The surface in play here is a patch of mostly short, greasy side chains, spread over helices and the loops between them. Small alanines and glycines leave shallow ground next to bulkier leucines, and a few acidic residues sit around the edge. It belongs to the HTH arsR-type domain-containing protein from Dictyobacter kobayashii; domains of this family are best known as bacterial DNA-binding repressors.

The binder is a 78-residue minibinder. Every structure and every outcome below is computed; nothing has been measured in a laboratory.

Target sequence: MDASQIATLFSMLSDPTRLQVLHALLYAPTGELCVCDLAAGLGRDDTTISHQLRVLRQHKVVAMRKVGRVVYYRLVDEHIRQLLCMGQDHIQEEHVSGGTLDREVLQ

Starting binder sequence: QLRPIESRAEVTLEGKTYRLTLLYFPAFQAYFFHSDRPPNDEPPIQLGIRFDPERDRFLTRSEQRGRRWQVITLRILQ

Modelled complex:
């Protein structure tokens, strides 16, 4: 296992805008969204969203599909979905199941 | 919360009314919707919705509709 590659993967999640893009894709009913829809919904400029998607695609976190002139993005595979879901579930579990004790242990 | 909140809503856009599932992401104050029953035989739509607090109105834009910002009426069902 290459620790550098895994560290790079997690670094993709550290940016607030990239995380917002990933969560929108996670819950997209069709499984994919284009730049225009992401920008509109997230309240960001198209250029900002396009840049984040380019970075995510370069690191194999999202994949693109062209339909005519429109480019759609989706999470690349189920592992990325599971990673996002586990992070979300962990935060909610800590909130529900007594996060004070867990917080003390981790600090 | 990172999980979106789902609501049923009607959106009026360019004189057409769509019944949709509205997804609201509280953590980053974002709105998306997906039309699950388009009028006639049109394909389902999926759009981002932006709220403009200065004018107290919702806006949308999509590749399919020419990328121009359009004012929409949003009504939560219930």
């Amino acid at each position: 296992m290459d620790a550098s590659q895994i560290a790079t993967l997690f670094s993709m999640l550290s940016d607030p805008t990239r995380l917002q893009v990933l969560h929108a894709l996670l819950y997209a009913p069709t499984g994919e969204l284009c730049v225009c829809d992401l920008a509109a919904g997230l309240g960001r400029d198209d250029t900002t969203i396009s840049h984040q998607l380019r970075v995510l695609r370069q690191h194999k976190v999202v994949a693109m599909r062209k339909v005519g002139r429109v480019v759609y993005y989706r999470l690349v595979d189920e592992h990325i979905r599971q990673l996002l879901c586990m992070g979300q579930d962990h935060i909610q579990e800590e909130h529900v199941s007594g996060g004070t004790l867990d917080r003390e242990v981790l600090q | 919360q990172l999980r979106p909140i789902e609501s049923r809503a009607e959106v009026t856009l360019e004189g057409k009314t769509y019944r949709l599932t509205l997804l609201y992401f509280p953590a980053f104050q974002a709105y998306f919707f997906h039309s699950d029953r388009p009028p006639n035989d049109e394909p389902p739509i999926q759009l981002g919705i932006r709220f403009d607090p200065e004018r107290d109105r919702f806006l949308t834009r999509s590749e399919q509709r020419g990328r121009r910002w359009q004012v929409i009426t949003l009504r939560i069902l219930q």

In the starting model, the binder's F25, F28 and F32 lie over target residues that include A24, Y27, L38 and L42. Around them, the binder's R50 hydrogen-bonds to the target backbone at A39 and R44, Q46 bonds to T30, and R61 forms a salt bridge with D46. Each round changes one or more binder residues in the current lead, which is replaced only when a variant is predicted to do better.

## Round 1: R3P and A30V

R3 sits in a loop near the binder's start. It leans on the target's Y27, pairs its charge with D89, and bonds to Q88 through its own backbone. A30, on a strand, rests against L42. What happens if R3 becomes proline and A30 becomes valine?

Prediction: affinity decreases, and the starting design stays the current lead. The model does not settle on a placement for either new residue, so there are no new contacts to read. Losing the positive charge near D89 may contribute, but the two mutations cannot be separated.

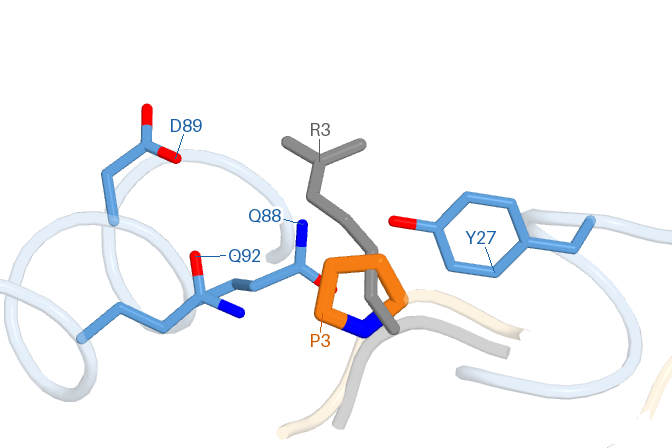
R3P, with the old side chain in gray, the new one in orange, and target residues Y27, Q88, D89 and Q92 in blue. Each close-up shows one of several predicted models, with close polar atoms joined by dashes; the text counts only contacts that most of the models share.

## Round 2: R3L and I49E

The same arginine now becomes leucine, which is greasy but uncharged. Alongside it, I49, a strand residue that only grazes the target's A40 and G41, becomes glutamate. Can the binder absorb both?

Prediction: the pair is computed to be unfavorable, and the lead is unchanged. Again the model gives no reliable position for the new side chains. As in the previous round, a positive charge near D89 is gone, which may matter; I49E could equally be responsible.

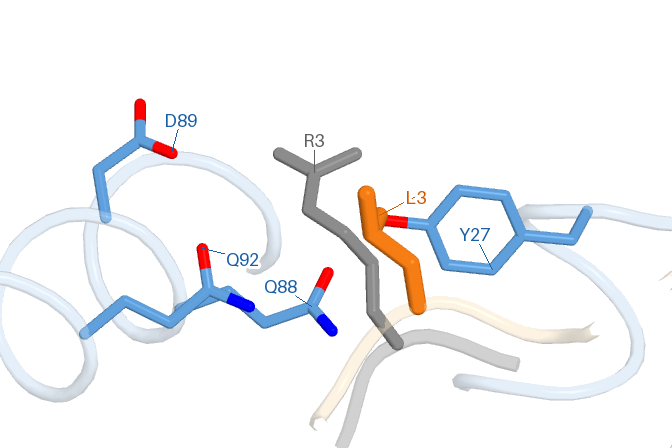
R3L beside target residues Y27, Q88, D89 and Q92.

## Round 3: F32Y and I49L

F32 sits on a strand in the middle of the interface, against A24, L33, L38, G41 and L42. Tyrosine keeps the ring and adds a hydroxyl. I49L swaps one greasy residue for another beside A40 and G41. Does this gentle pair shift anything?

Prediction: affinity stays about the same, so the mutations are not carried forward. Y32 keeps most of the old packing, loses L42, and gains a hydrogen bond to the backbone of L38. A polar gain may be offsetting a greasy loss.

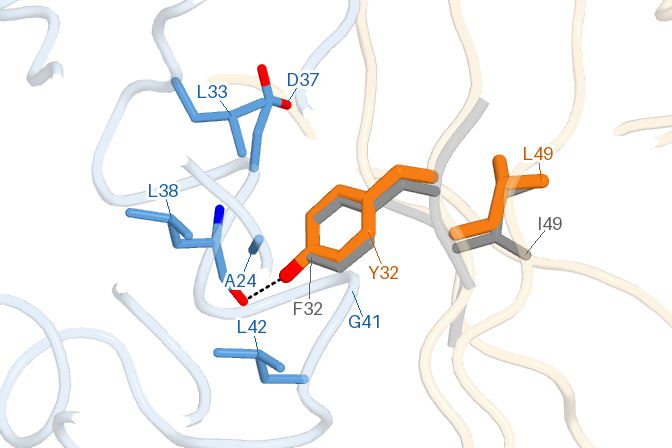
F32Y and I49L with target residues A24, L33, D37, L38, G41 and L42.

## Round 4: Q1S, L20G and F28W

Q1, at the binder's tip, just reaches Q92. L20 is on a strand with no steady target contact. F28, in a loop, packs against Q20, H23 and L42. Here they become serine, glycine and tryptophan. Is a larger ring at 28 useful alongside the other two?

Prediction: affinity increases by a large margin, and this triple mutant becomes the current lead. S1 now hydrogen-bonds to Q92, while W28 covers Q20 and H23 but no longer L42. Elsewhere, L23 picks up Y27 and R50 adds a bond to the backbone of A40. The broad aromatic surface of tryptophan may help, though no single mutation can claim the gain.

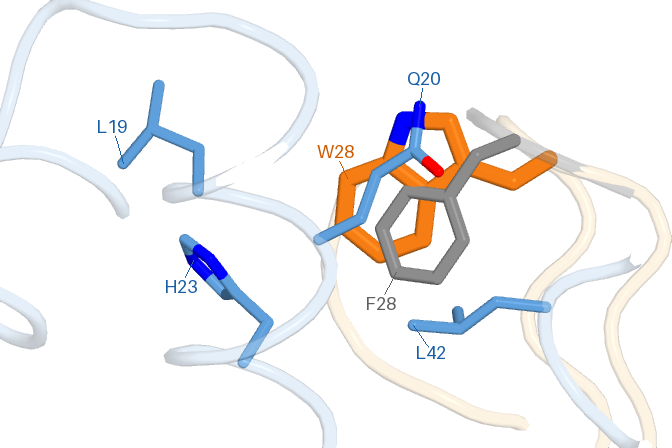
F28W with target residues L19, Q20, H23 and L42.

## Round 5: H34I and I49Y

H34, on a strand, rests against P29 and T30 in a target loop. Isoleucine would make it greasier, while I49Y places a large ring by A40 and G41. Is there room for both?

Prediction: affinity decreases sharply, and the lead stays. I34 keeps P29 but drops T30, and Y49 still only skims A40 and G41. Contacts made by L23, R50 and E63 also disappear, despite a new backbone bond between Y31 and G41. The bulk of Y49 beside such small residues is a plausible cause, but H34I is not cleared.

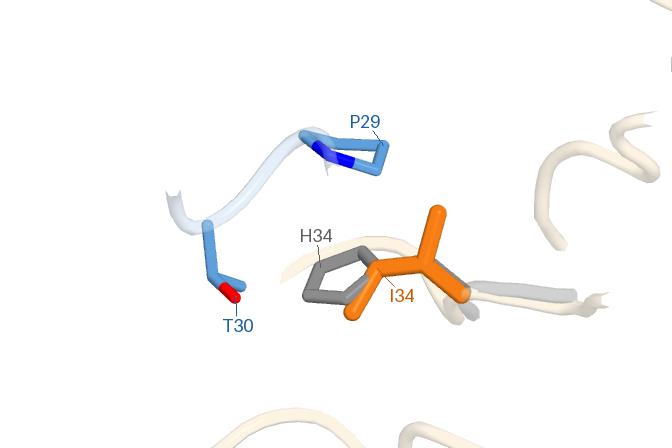
H34I beside target residues P29 and T30.

## Round 6: P4I

P4 is a loop residue lying against the target's Y27. Isoleucine is also greasy, but larger and without proline's ring. Is it a fair substitute?

Prediction: this single mutation is computed to be strongly unfavorable, so P4 remains. I4 still touches Y27, yet R50 loses its bonds to the backbones of A39, A40 and R44. That loss fits the result, but the contacts do not show how a change at position 4 would bring it about.

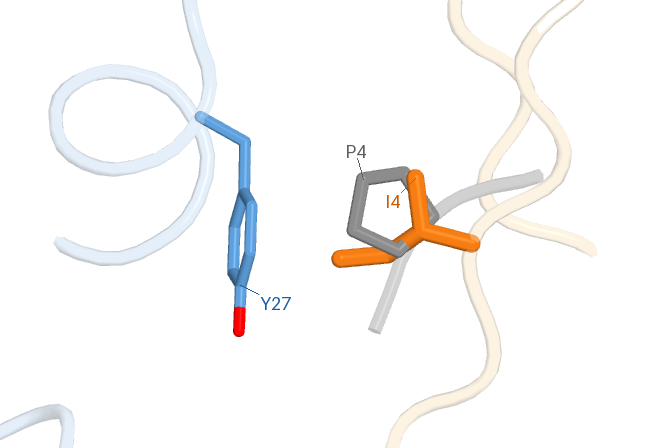
P4I beside target residue Y27.

## Round 7: S1K, G48N and I49H

S1 hydrogen-bonds to Q92. G48 and I49 are strand neighbors that lightly touch A40 and G41, with G48 also near D37. They become lysine, asparagine and histidine. Can this edge accept three larger, more polar residues?

Prediction: affinity decreases greatly, and the lead is kept. None of the three gets a dependable position in the model. Added size and polarity against A40 and G41 may be part of the problem, but the blame cannot be divided.

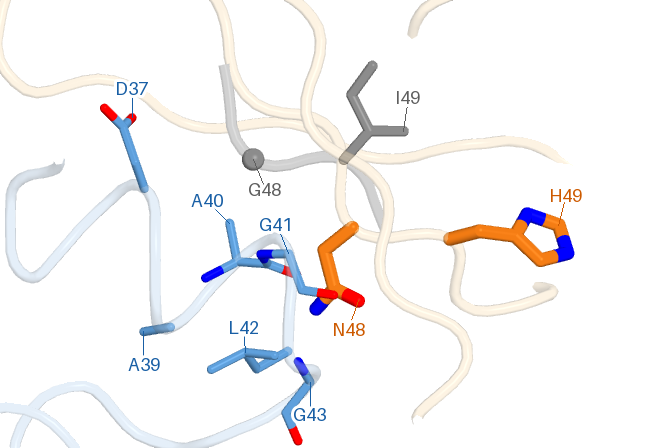
G48N and I49H laid onto the earlier design's pose, with target residues D37, A39, A40, G41, L42 and G43.

## Round 8: S1K, F32T and E63D

S1K returns with two new partners. F32 still fills the center of the interface, and E63, in a loop, rests on V70. Threonine is much smaller than phenylalanine; aspartate is a shorter acid than glutamate. How much does the center depend on its ring?

Prediction: a large drop in affinity, and no change of lead. T32 and K1 have no lasting target contact. D63 moves to C36, where its negative charge lies close to the target's D46. R50 also loses its bonds to A39 and A40, while W28, H34 and Q46 pick up minor contacts. The lost greasy bulk at 32 is a likely contributor, not a proven one.

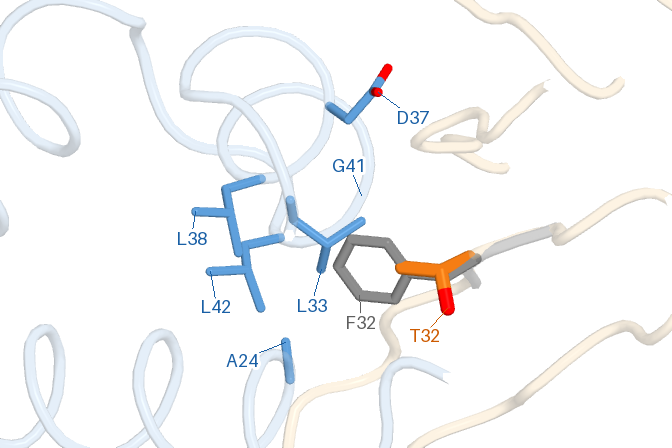
F32T with target residues A24, L33, D37, L38, G41 and L42.

## Round 9: W28L, F32Y and I49M

W28 covers Q20 and H23, F32 holds the central leucines, and I49 brushes A40 and G41. The mutations trade one ring for leucine, add a hydroxyl to another, and put a flexible methionine at 49. Does the interface tolerate this reshuffle?

Prediction: the trio is computed to be highly unfavorable, and the lead stands. L28 regains L42 and keeps Q20 and H23; Y32 bonds to the backbone of L38 but leaves L42. Several contacts are gained as others vanish, so a simple tally does not explain the fall. Loss of the aromatic surface at 28 is one possibility.

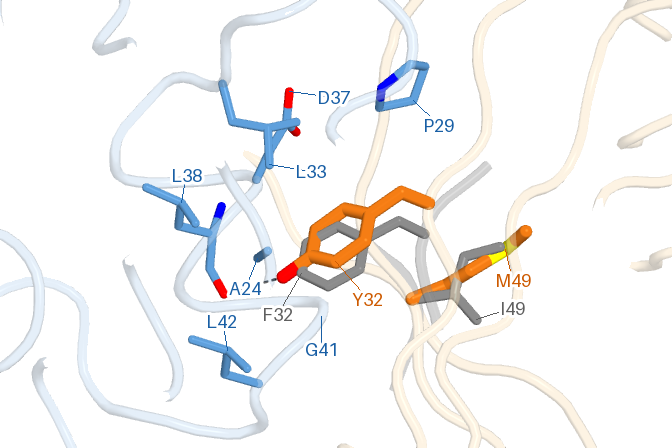
F32Y and I49M with target residues A24, P29, L33, D37, L38, G41 and L42.

## Round 10: R61S and S62V

R61 is a loop residue that packs on C36 and forms a salt bridge with D46. Its neighbor S62 only brushes C36. Can serine and valine stand in for them?

Prediction: affinity decreases, so both original residues stay. S61 makes slight contact with C36, D37 and A40, and V62 adds little. The salt bridge is gone, and R50 loses two of its backbone bonds. Leaving D46 without this charged partner is the likeliest reason, with the caveat that S62V came along.

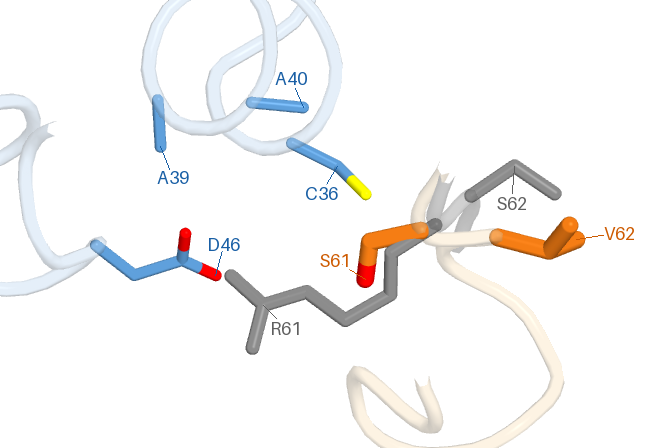
R61S and S62V with target residues C36, A39, A40 and D46.

## Round 11: P4A

Position 4 is tested again, this time with a side chain smaller than proline. P4 still rests on Y27. Does trimming it work?

Prediction: alanine is computed to be unfavorable, and proline stays in the lead. A4 still meets Y27, and R3 even adds contact there. The listed contacts do not explain the loss.

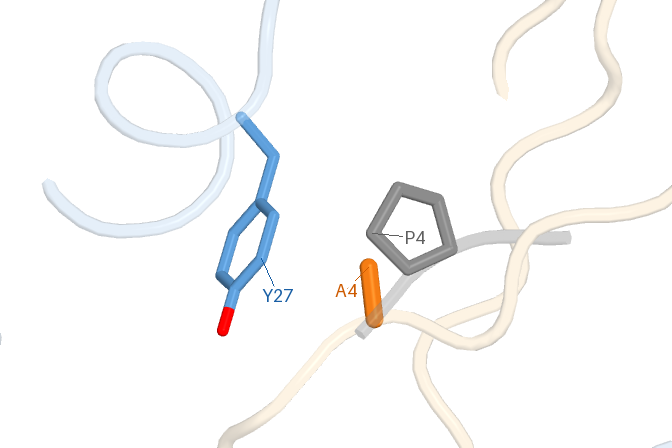
P4A beside target residue Y27.

## Round 12: F25Y and H34F

F25, on a strand, packs against H23, A24 and Y27. H34 lies by P29 and T30. One mutation adds a hydroxyl to a ring; the other replaces histidine with a greasier ring. What do they do together?

Prediction: affinity increases, and the double mutant becomes the current lead. Y25 hydrogen-bonds to the backbone of H23 while keeping H23 and Y27 in contact. F34 now reaches A28, P29 and L33. A polar bond at one site and more greasy contact at the other both fit the gain, but their shares are unknown.

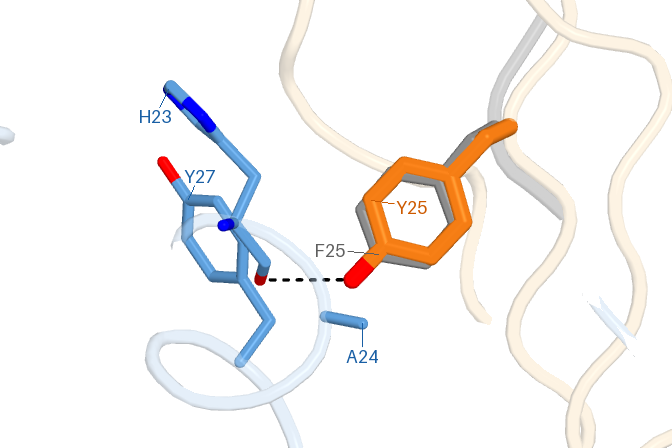
F25Y with target residues H23, A24 and Y27.

## Round 13: L47R

L47, on a strand, sits at the fringe of the interface and just reaches D37. Would a positive charge be of use there?

Prediction: this lone mutation is computed to be favorable, and L47R joins the lead. R47 itself still only grazes D37. Nearby, G48 forms a backbone bond to D37, R61 bonds to the backbone of C36, and R67 packs on C36. Opposite charges near D37 offer a reasonable explanation.

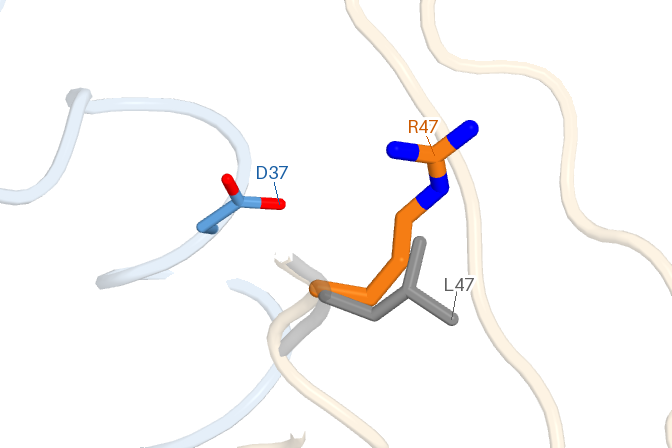
L47R beside target residue D37.

## Round 14: S1Q, F32Y and R67K

S1 bonds to Q92, F32 packs in the center, and R67, in a loop, touches C36 and D46 while forming a salt bridge with D46. All three new residues resemble the old ones. Is resemblance enough?

Prediction: affinity decreases, and the lead is unchanged. Q1 loses its steady contact. Y32 bonds to the backbones of L38 and L42 but no longer packs on L42. K67 keeps the salt bridge without the packing. The small losses may add up, but none can be singled out.

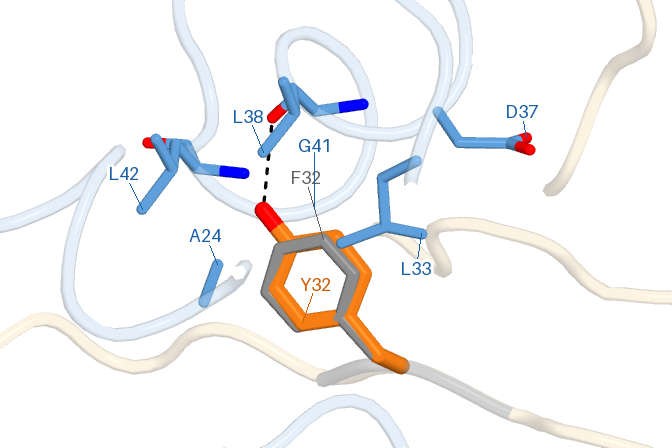
F32Y with target residues A24, L33, D37, L38, G41 and L42.

## Round 15: I49R

I49 now changes alone, from a greasy residue by A40 and G41 to a long, charged one. Does arginine suit this spot as well?

Prediction: affinity falls steeply, and I49 stays. R49 merely skims the same two residues, while A30 loses L42 and Q46 loses its contact with T30 and its bond to the backbone of E32. A large charged group probably suits this small, greasy ground poorly.

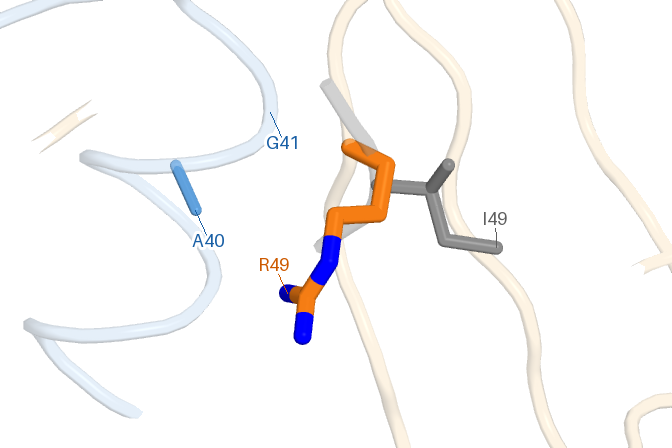
I49R beside target residues A40 and G41.

## Round 16: Q64K

Q64, in a loop, lightly touches V70. Does a lysine there make a difference?

Prediction: essentially none, and the mutation is not carried forward. K64 has no steady target contact, which fits a position that contributes little.

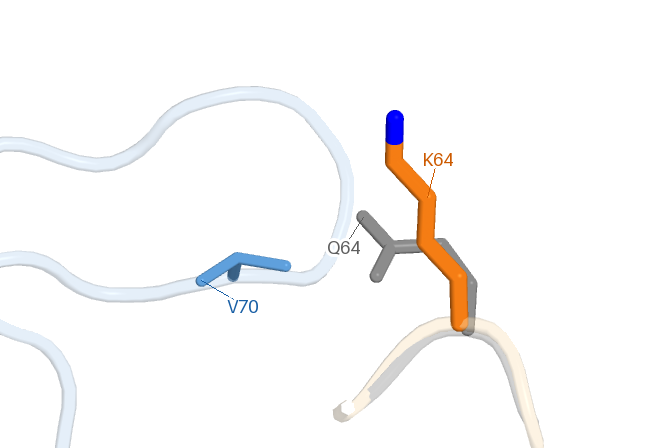
Q64K beside target residue V70.

## The final design

The last lead is the best design overall, with predicted affinity far above the start. It carries Q1S, L20G, F25Y, F28W, H34F and L47R.

Final binder sequence: SLRPIESRAEVTLEGKTYRGTLLYYPAWQAYFFFSDRPPNDEPPIQRGIRFDPERDRFLTRSEQRGRRWQVITLRILQ

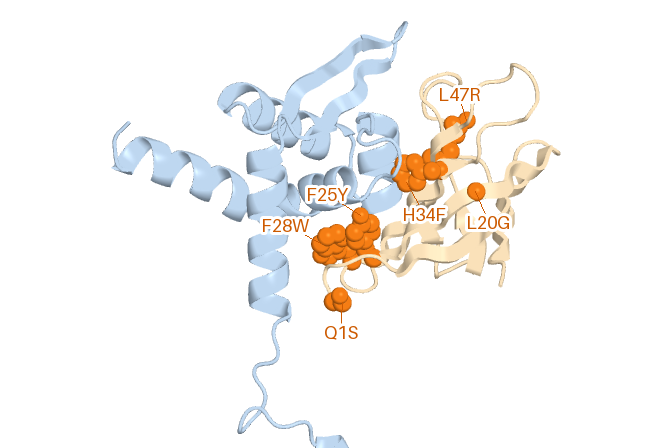
The whole final complex, with the target in pale blue, the binder in pale orange, and the side chains that differ from the start as orange spheres.

## What this target wants from a binder

The predictions favor an aromatic center. Phenylalanine at 32 covers A24, L33, L38, G41 and L42; tyrosine there never beat it, and threonine appeared only in a much weaker combination. Tryptophan at 28, tyrosine at 25 and phenylalanine at 34 all belong to improved designs, though each arrived with company.

Around that center, they favor positive charge facing the target's acids. R61 and R67 both pair with D46, and L47R near D37 helped on its own. R3 is worth keeping too, though it was only ever changed alongside another residue. Q46 and R50 supply hydrogen bonds to the target loops, and R50's bonds were often missing in weaker variants.

Proline at 4 has the clearest case for being left alone, since both a larger and a smaller replacement lost when tested singly. At 49, isoleucine is the safe choice beside A40 and G41: arginine alone was costly, and no replacement improved the lead. Serine at 1 suits Q92 in the model, while lysine or glutamine there appeared only in losing combinations. Position 64 looks free to vary, at least to lysine.

The things to avoid, then, are charge against the small A40 and G41 surface, loss of greasy bulk at 32, and removal of the arginines that face D46.